A nanobody interface with proteasome assembly chaperone 4

The binder covers a largely hydrophobic surface of proteasome assembly chaperone 4 from Hymenoptera, where strands rich in aromatic and methionine side chains are bordered by loops. All structures and outcomes described here are computational predictions, and real binding may differ.

Target sequence: MDRTMAEPKNIDPELVTCSFKCHNILTIVGDIKISCQMIKMKDSYYIWVGDIVDSVMNDLSLALISDYEKVPISTKLMGSAIDSTSINMAARLATKLGKPVYISFNIKADKLSIPAIEKKLSQEISNSLALLEK

Starting nanobody (VHH) sequence: DVQLVESGGGVVQPGGSLRLSCVASGYSFPVLVFGWYRQAPGKEREKVAHIFLGGITSYADSAKGRFTISRDESKNTVYLQMNSLRPEDTAAYYCRALFVGLGSFYWGQGTLVTVSS

Folding the sequences together gives this model.
Amino acid sequence: MDRTMAEPKNIDPELVTCSFKCHNILTIVGDIKISCQMIKMKDSYYIWVGDIVDSVMNDLSLALISDYEKVPISTKLMGSAIDSTSINMAARLATKLGKPVYISFNIKADKLSIPAIEKKLSQEISNSLALLEK
Amino acid sequence: DVQLVESGGGVVQPGGSLRLSCVASGYSFPVLVFGWYRQAPGKEREKVAHIFLGGITSYADSAKGRFTISRDESKNTVYLQMNSLRPEDTAAYYCRALFVGLGSFYWGQGTLVTVSS
Repeated sequence: MDRTMAEPKNIDPELVTCSFKCHNILTIVGDIKISCQMIKMKDSYYIWVGDIVDSVMNDLSLALISDYEKVPISTKLMGSAIDSTSINMAARLATKLGKPVYISFNIKADKLSIPAIEKKLSQEISNSLALLEK
Repeated sequence: DVQLVESGGGVVQPGGSLRLSCVASGYSFPVLVFGWYRQAPGKEREKVAHIFLGGITSYADSAKGRFTISRDESKNTVYLQMNSLRPEDTAAYYCRALFVGLGSFYWGQGTLVTVSS
């Protein structure tokens, strides 16, 4: 791991190489450019989704795999309980990846667009994380 | 016993600078999200800045262009560099963290910042 956000301000010799593999992608859904930052951790995955030019973090959800249920247990850690996008994405990805997933979803789009965005992002994220497994 | 310990607060004149620090300890995995919040007398606590483990940052409008959040993974520490300070920046500043593997945020005790002549 020798790449951080590609910015020279991290040349301070006190900084050490992160032990977690970080992966950043840009994807496009319709006309919307979406940035994803993904981190594979020992026992979980973390994904931030948003606009890197005007980045925010107003939302964070966690999905866990239950030994007794095939449906993940999801909870909102930050943000509005009414917006279920990150909860749904976290649950879907946790099921697919077999590990707990944190999702921070920070894209504003109309409600008709959200299902397509969720589906496309979940596929892109899963494919990218499979590459990090190797 | 997770602990967050802030330092670096104090009294400065308008236009001055301060650097806040917050050291996270008591858990073996890194902090996934660090945040700085502030609460002025008689006001609600508000977000100032967040920084994710991978380096993504987010700032409140009042902080953009003047404040910089950063982190040092070797010390498990988050910083808030505050430049061009104004009297309205006077507040108690709090560190908040979500650790990898935990499901809730932890708060520090706060550090006082006073901007006055």

Residues are numbered sequentially along each chain, without an antibody numbering scheme. At the outset, the binder's CDR1 rests against target F20, Y46, M57 and Y102. CDR2 covers target W48 and its neighbors and hydrogen bonds to Q37, S55 and M57, while CDR3 reaches target M41, L77, M78 and Y102. Each candidate is made from, and compared with, the baseline, meaning the best design so far.

(1) Binding is evaluated for V33->I/F52->Y/G55->R/F105->L, which is predicted to hurt it greatly. In the baseline binder, V33 meets target M57, F52 lies against Y46, W48 and M57, G55 grazes Q37, and F105 covers L77 and M78. The candidate has no reliable pose, so crowding by the larger CDR2 side chains is only a possibility.

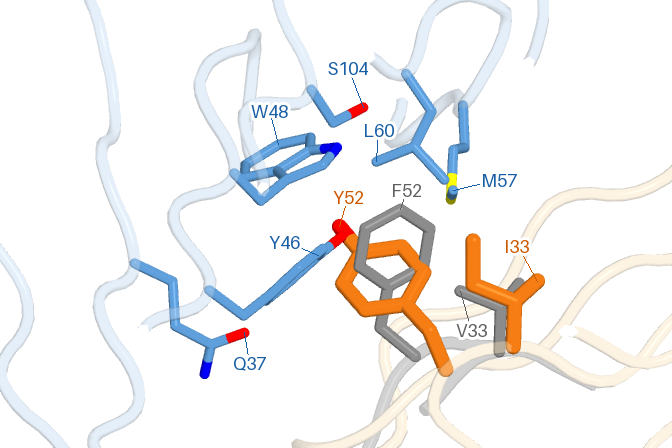
Binder F52->Y and V33->I near target Y46, W48 and M57, with old side chains gray, new ones orange and target residues blue. Each close-up shows one of several predicted models, with close polar atoms joined by dashes; the text goes by what most predictions agree on, which may be fewer bonds.

(2) When S58->Y is modeled, the complex is destabilized. S58, in CDR2, touches target V56 and hydrogen bonds to the backbone of M57. No dependable pose emerges, but tyrosine presumably holds its hydroxyl too far out to replace that short-range bond.

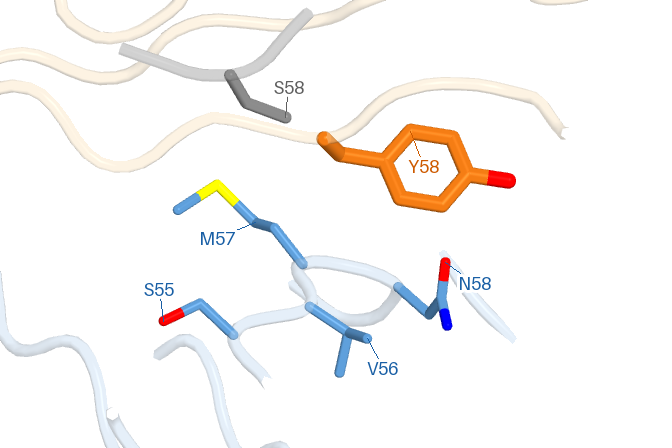
S58->Y beside target V56 and M57.

(3) With L32->Y/F52->A/S58->T/L102->S swapped in, the nanobody is predicted to be a stronger binder, and all four mutations enter the baseline. The pose shifts. Y32 keeps target Y46 but trades Y102 for M57 and L60, while A52 gives up the aromatic contacts and only brushes M57. T58 retains the bond to the M57 backbone, and S102 the backbone bond to target Y102. Binder I56 and framework E73 gain target V56 and V16, respectively, whereas T57 loses its bond to S55 and F105 leaves M78. Removing the ring at 52 may let CDR2 settle differently, although no mutation can be credited alone.

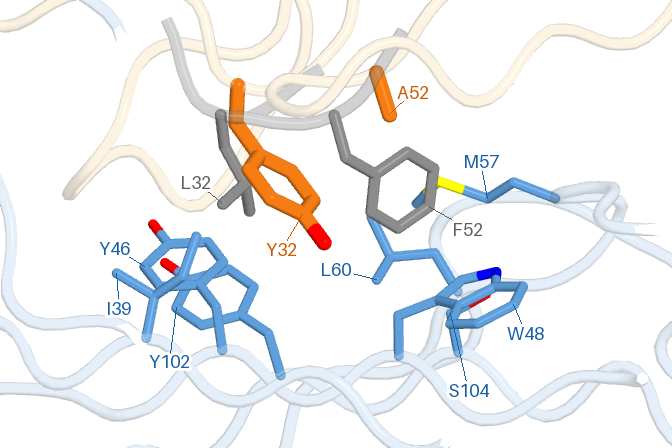
L32->Y and F52->A among target Y46, W48, M57, L60 and Y102.

(4) The predicted effect of L53->F on binding is strongly detrimental. In this baseline, L53 of CDR2 makes only marginal contact with target I39. That might suggest room to grow, yet the candidate cannot be placed with confidence; a rigid ring may fit less readily than leucine.

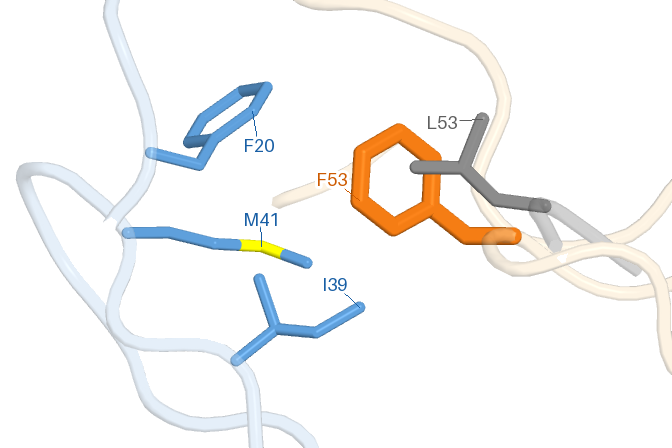
L53->F near target F20, I39 and M41.

(5) After S102->P, the binder is expected to bind much more loosely, and its pose is uncertain. S102, in CDR3, hydrogen bonds through its backbone to target Y102. Proline lacks an amide hydrogen and restricts the main chain, so it could disrupt either that bond or the loop's shape.

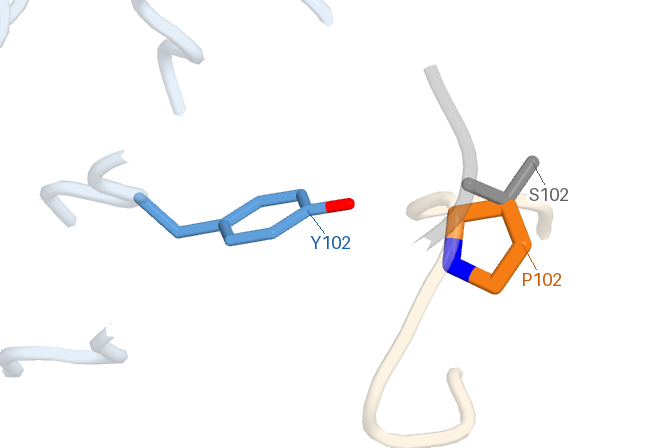
Binder S102->P beside target Y102.

(6) A52->F/T58->S/V100->P/S102->G is flagged for a possible large loss of predicted affinity. The first two mutations restore starting residues near target M57. The others alter CDR3, where V100 rests on target M41 and Y46 and S102 bonds to Y102. Proline and glycine could reshape that loop, but without a trustworthy pose their effect cannot be separated from that of the reversions.

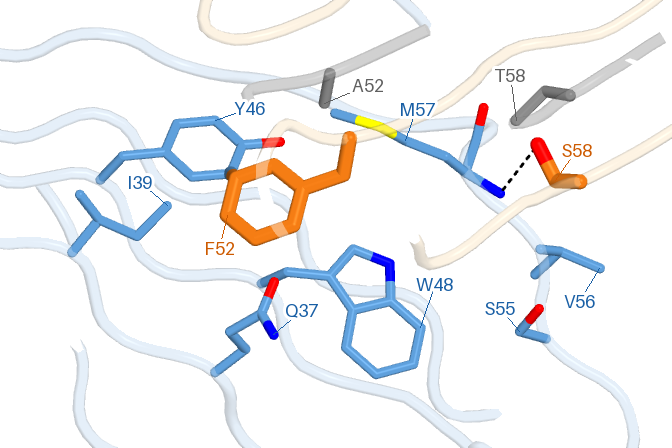
T58->S and A52->F near target Y46, W48, V56 and M57.

(7) Evaluation of Y32->W/A52->Y/G54->A/I56->Y predicts much poorer binding, with no settled pose. Binder Y32, A52 and I56 all adjoin target M57, and G54 skims P8. Every replacement is larger, so together they may overfill the space around the methionine.

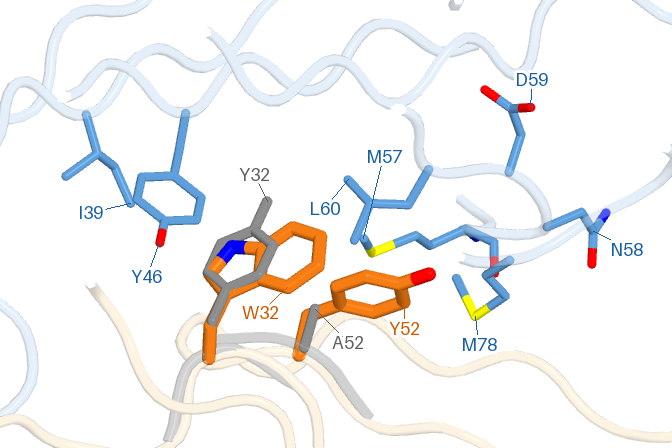
Y32->W and A52->Y near target Y46, M57 and L60, with the candidate laid onto the baseline pose.

(8) When Y32->L is modeled, the complex is greatly stabilized, and this reversion becomes the baseline. Leucine leaves target M57 and L60 and again lies against Y46 and Y102. As the pose shifts, binder H50 and A52 close onto M57, and V33 onto M78. CDR3 gives up contacts from V100 and G101 to target Y46, and from F105 to L77. Leucine seems to suit the two target rings while leaving M57 accessible to CDR2, which implies that candidate 3 improves despite its tyrosine.

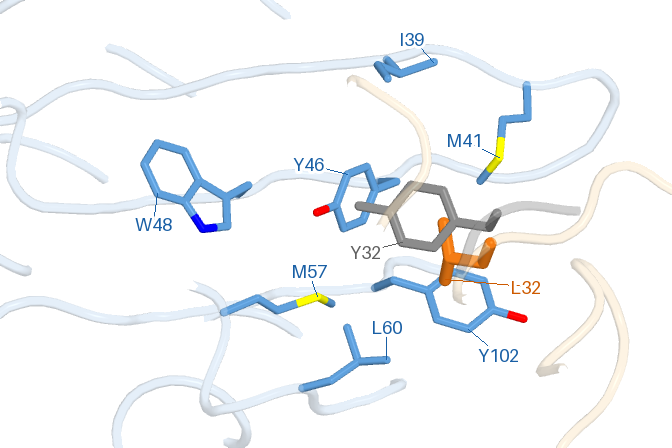
Y32->L among target Y46, M57, L60 and Y102.

(9) Swapping in L32->F/L53->Q/I56->L/T58->S gives a far weaker predicted binder, with no credible pose. Binder L53 now lies against target F20 and I39, where glutamine would bring a polar amide into a hydrophobic patch. The other mutations look conservative but affect L32 at target Y46 and Y102, I56 at W48, and T58 at M57, so the cause is unresolved.

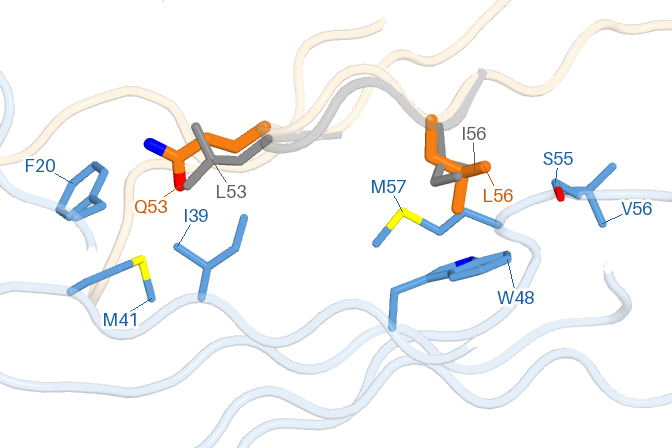
I56->L and L53->Q near target F20, I39, W48 and V56, with the candidate laid onto the baseline pose.

(10) The computed effect of S102->I on binding is essentially neutral, and serine is retained. In this baseline S102 only grazes target L62 and Y102, and isoleucine likewise only grazes Y102. The side chain appears too peripheral for added hydrophobicity to matter.

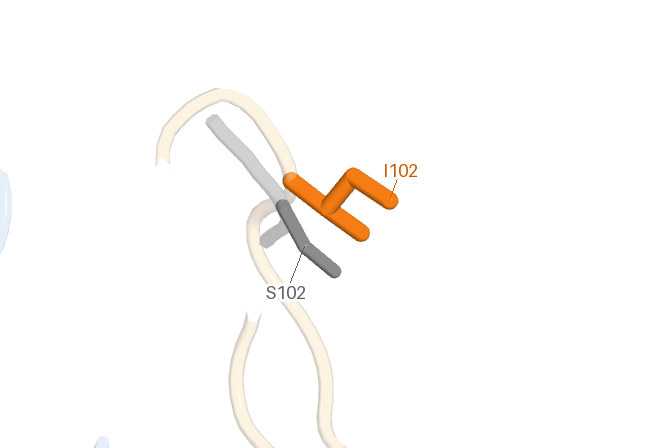
S102->I, with no target residue close enough to be drawn.

(11) After P30->T/L32->R/A52->Y/L53->N, binding is expected to be much looser, and the pose is undetermined. Binder P30 and L53 share target F20, L32 meets Y46 and Y102, and A52 meets M57. Polar or charged groups would replace these nonpolar contacts throughout, a plausible collective reason for the loss.

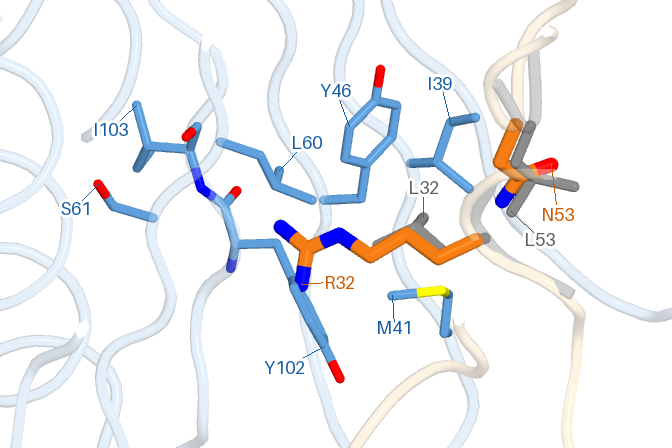
L53->N and L32->R near target I39, Y46 and Y102, with the candidate laid onto the baseline pose.

(12) L32->G/L53->Y/I56->Y/F105->I raises a flag for a possible steep fall in predicted affinity. Glycine removes the side chain facing target Y46 and Y102, and isoleucine replaces the ring on M78. The tyrosines add bulk where the baseline already fits against target F20, I39 and W48. A cavity and crowding may both contribute, though no reliable pose confirms either.

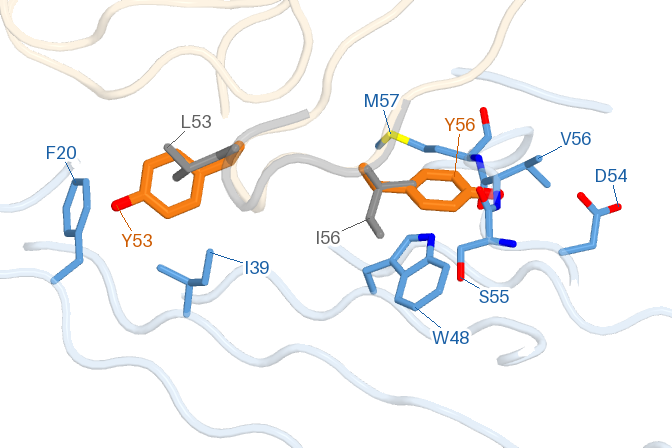
I56->Y and L53->Y near target F20, I39 and W48, with the candidate laid onto the baseline pose.

(13) Binding is evaluated for H50->L/L53->S/T58->E/F105->I, which is predicted to impair it severely. The nanobody adopts a different pose. L50 moves from target M57 and M78 to F20, and S53 from F20 and I39 to M57, with a backbone bond to Y46. E58 meets target M41 and K42, bonding to the K42 backbone, while I105 leaves M78 and merely brushes C22. These contacts apparently cannot compensate for losing the bonds from H50 and T58 to the M57 backbone and the surrounding packing.

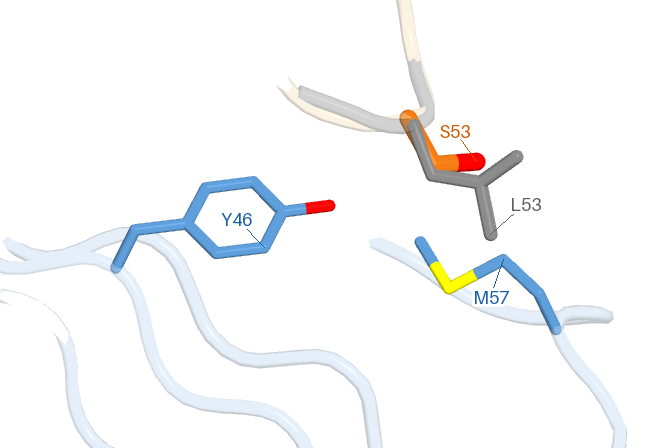
L53->S near target Y46 and M57, with the old binder laid onto the new pose.

(14) When H50->L/T57->I/T58->W/G101->R is modeled, the complex is greatly destabilized. In a shifted pose, L50 keeps only target M78 and W58 leans on V56, so neither bonds to the M57 backbone. Binder V33 and I56 also lose M78 and V56, respectively. I57 gains a backbone bond to target S55, and R101 adds a salt bridge to D43 while keeping its backbone bond to Y102. The gains seem to count for less than the lost hold on M57.

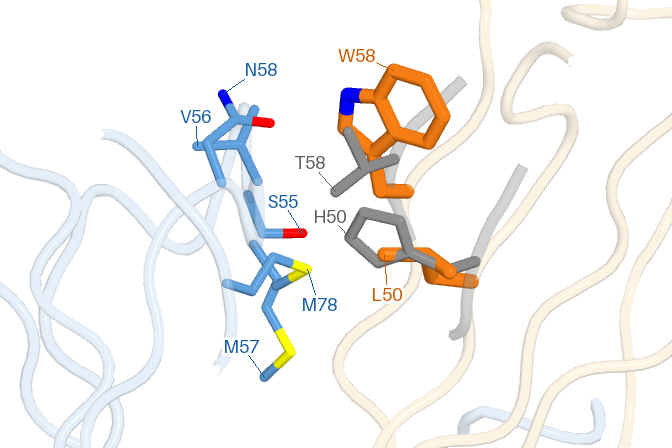
T58->W and H50->L near target V56, M57 and M78.

(15) With L32->T swapped in, the nanobody is predicted to be a far weaker binder and has no well-defined pose. Threonine is shorter and more polar than leucine and probably cannot cover target Y46 and Y102 as well. Since tyrosine also fares worse, this CDR1 position appears to need a close match in size and character.

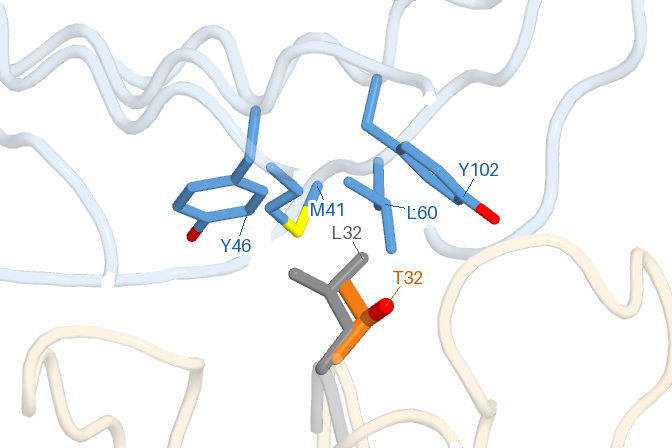
L32->T near target M41, Y46, L60 and Y102.

(16) The modeled effect of V33->W/I56->Q/T58->F/G103->V on binding is highly unfavorable. W33 keeps target M57 and M78, and V103 makes only glancing contacts around L77. Q56 stays against target W48 and S55 and hydrogen bonds to Q37 and Y46, but leaves V56. As the pose shifts, binder L32 gains M41 and T57 pairs with the backbone of S55 and M57. However, F58 cannot supply threonine's bond to M57, and G54 loses its bond to Q37. Those losses may matter, but the contacts alone do not explain so large a decline.

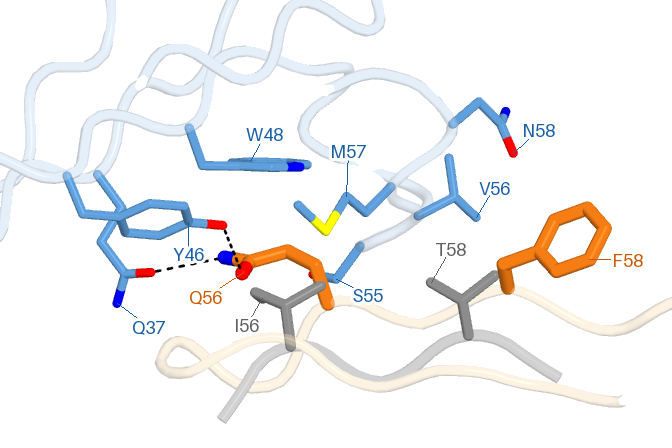
I56->Q and T58->F near target Q37, Y46, W48 and M57.

(17) After L32->K/G54->N/T58->H/S102->H, the binder is expected to bind far more loosely, with no convincing pose. Lysine brings charge to the leucine site at target Y46 and Y102. Asparagine may disturb the turn where G54 bonds to target Q37, and histidine may not reproduce the bond from T58 to M57. Position 102 has little contact to lose, but no mutation is isolated.

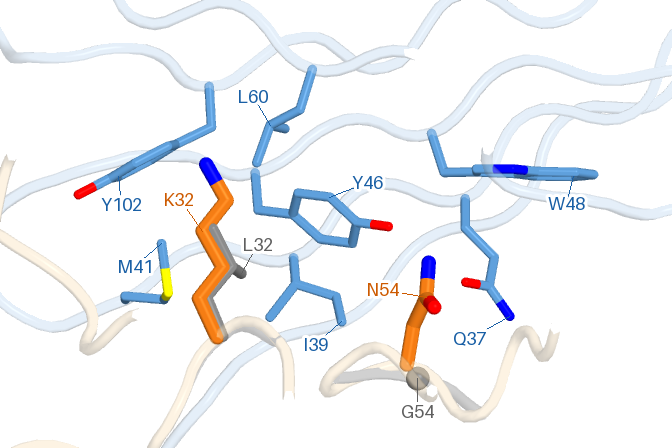
L32->K and G54->N near target Q37, Y46 and Y102, with the candidate laid onto the baseline pose.

The best design overall is candidate 8, which carries F52->A/S58->T/L102->S relative to the start. It is predicted to bind far better than the starting nanobody, with a confidently modeled interface, although the three mutations' separate contributions are unknown.

Final sequence: DVQLVESGGGVVQPGGSLRLSCVASGYSFPVLVFGWYRQAPGKEREKVAHIALGGITTYADSAKGRFTISRDESKNTVYLQMNSLRPEDTAAYYCRALFVGSGSFYWGQGTLVTVSS

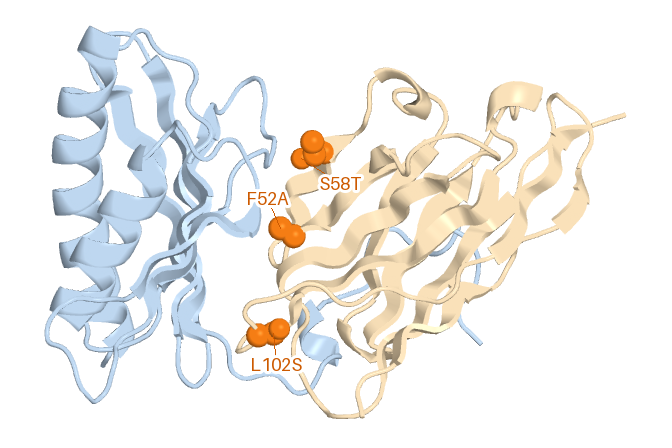
The final complex, with the target pale blue, the binder pale orange and side chains that differ from the start as orange spheres.

For this target, the predictions favor compact hydrophobic contacts held in register by hydrogen bonds. The clearest preference is for leucine at binder position 32, against target Y46 and Y102. Around target M57, the favored arrangement combines a small residue at 52 with H50 and T58, whose side chains bond to the target backbone. Aliphatic L53 and I56 cover target F20, I39 and W48, while the G54 backbone bonds to Q37. Binder P30 on target F20, V33 and F105 on M78, V100 on M41, E73 on V16 and the G101 backbone bond to Y102 round out the interface, though none is tested alone. Position 102 accepts serine or isoleucine.

Single mutations, each in its own baseline, argue against tyrosine or threonine at 32, phenylalanine at 53, tyrosine at 58 and proline at 102. Combined mutations suggest, less firmly, avoiding added bulk in CDR2, polar groups at the hydrophobic contacts, and new peripheral interactions that come at the expense of the side-chain bonds to the M57 backbone.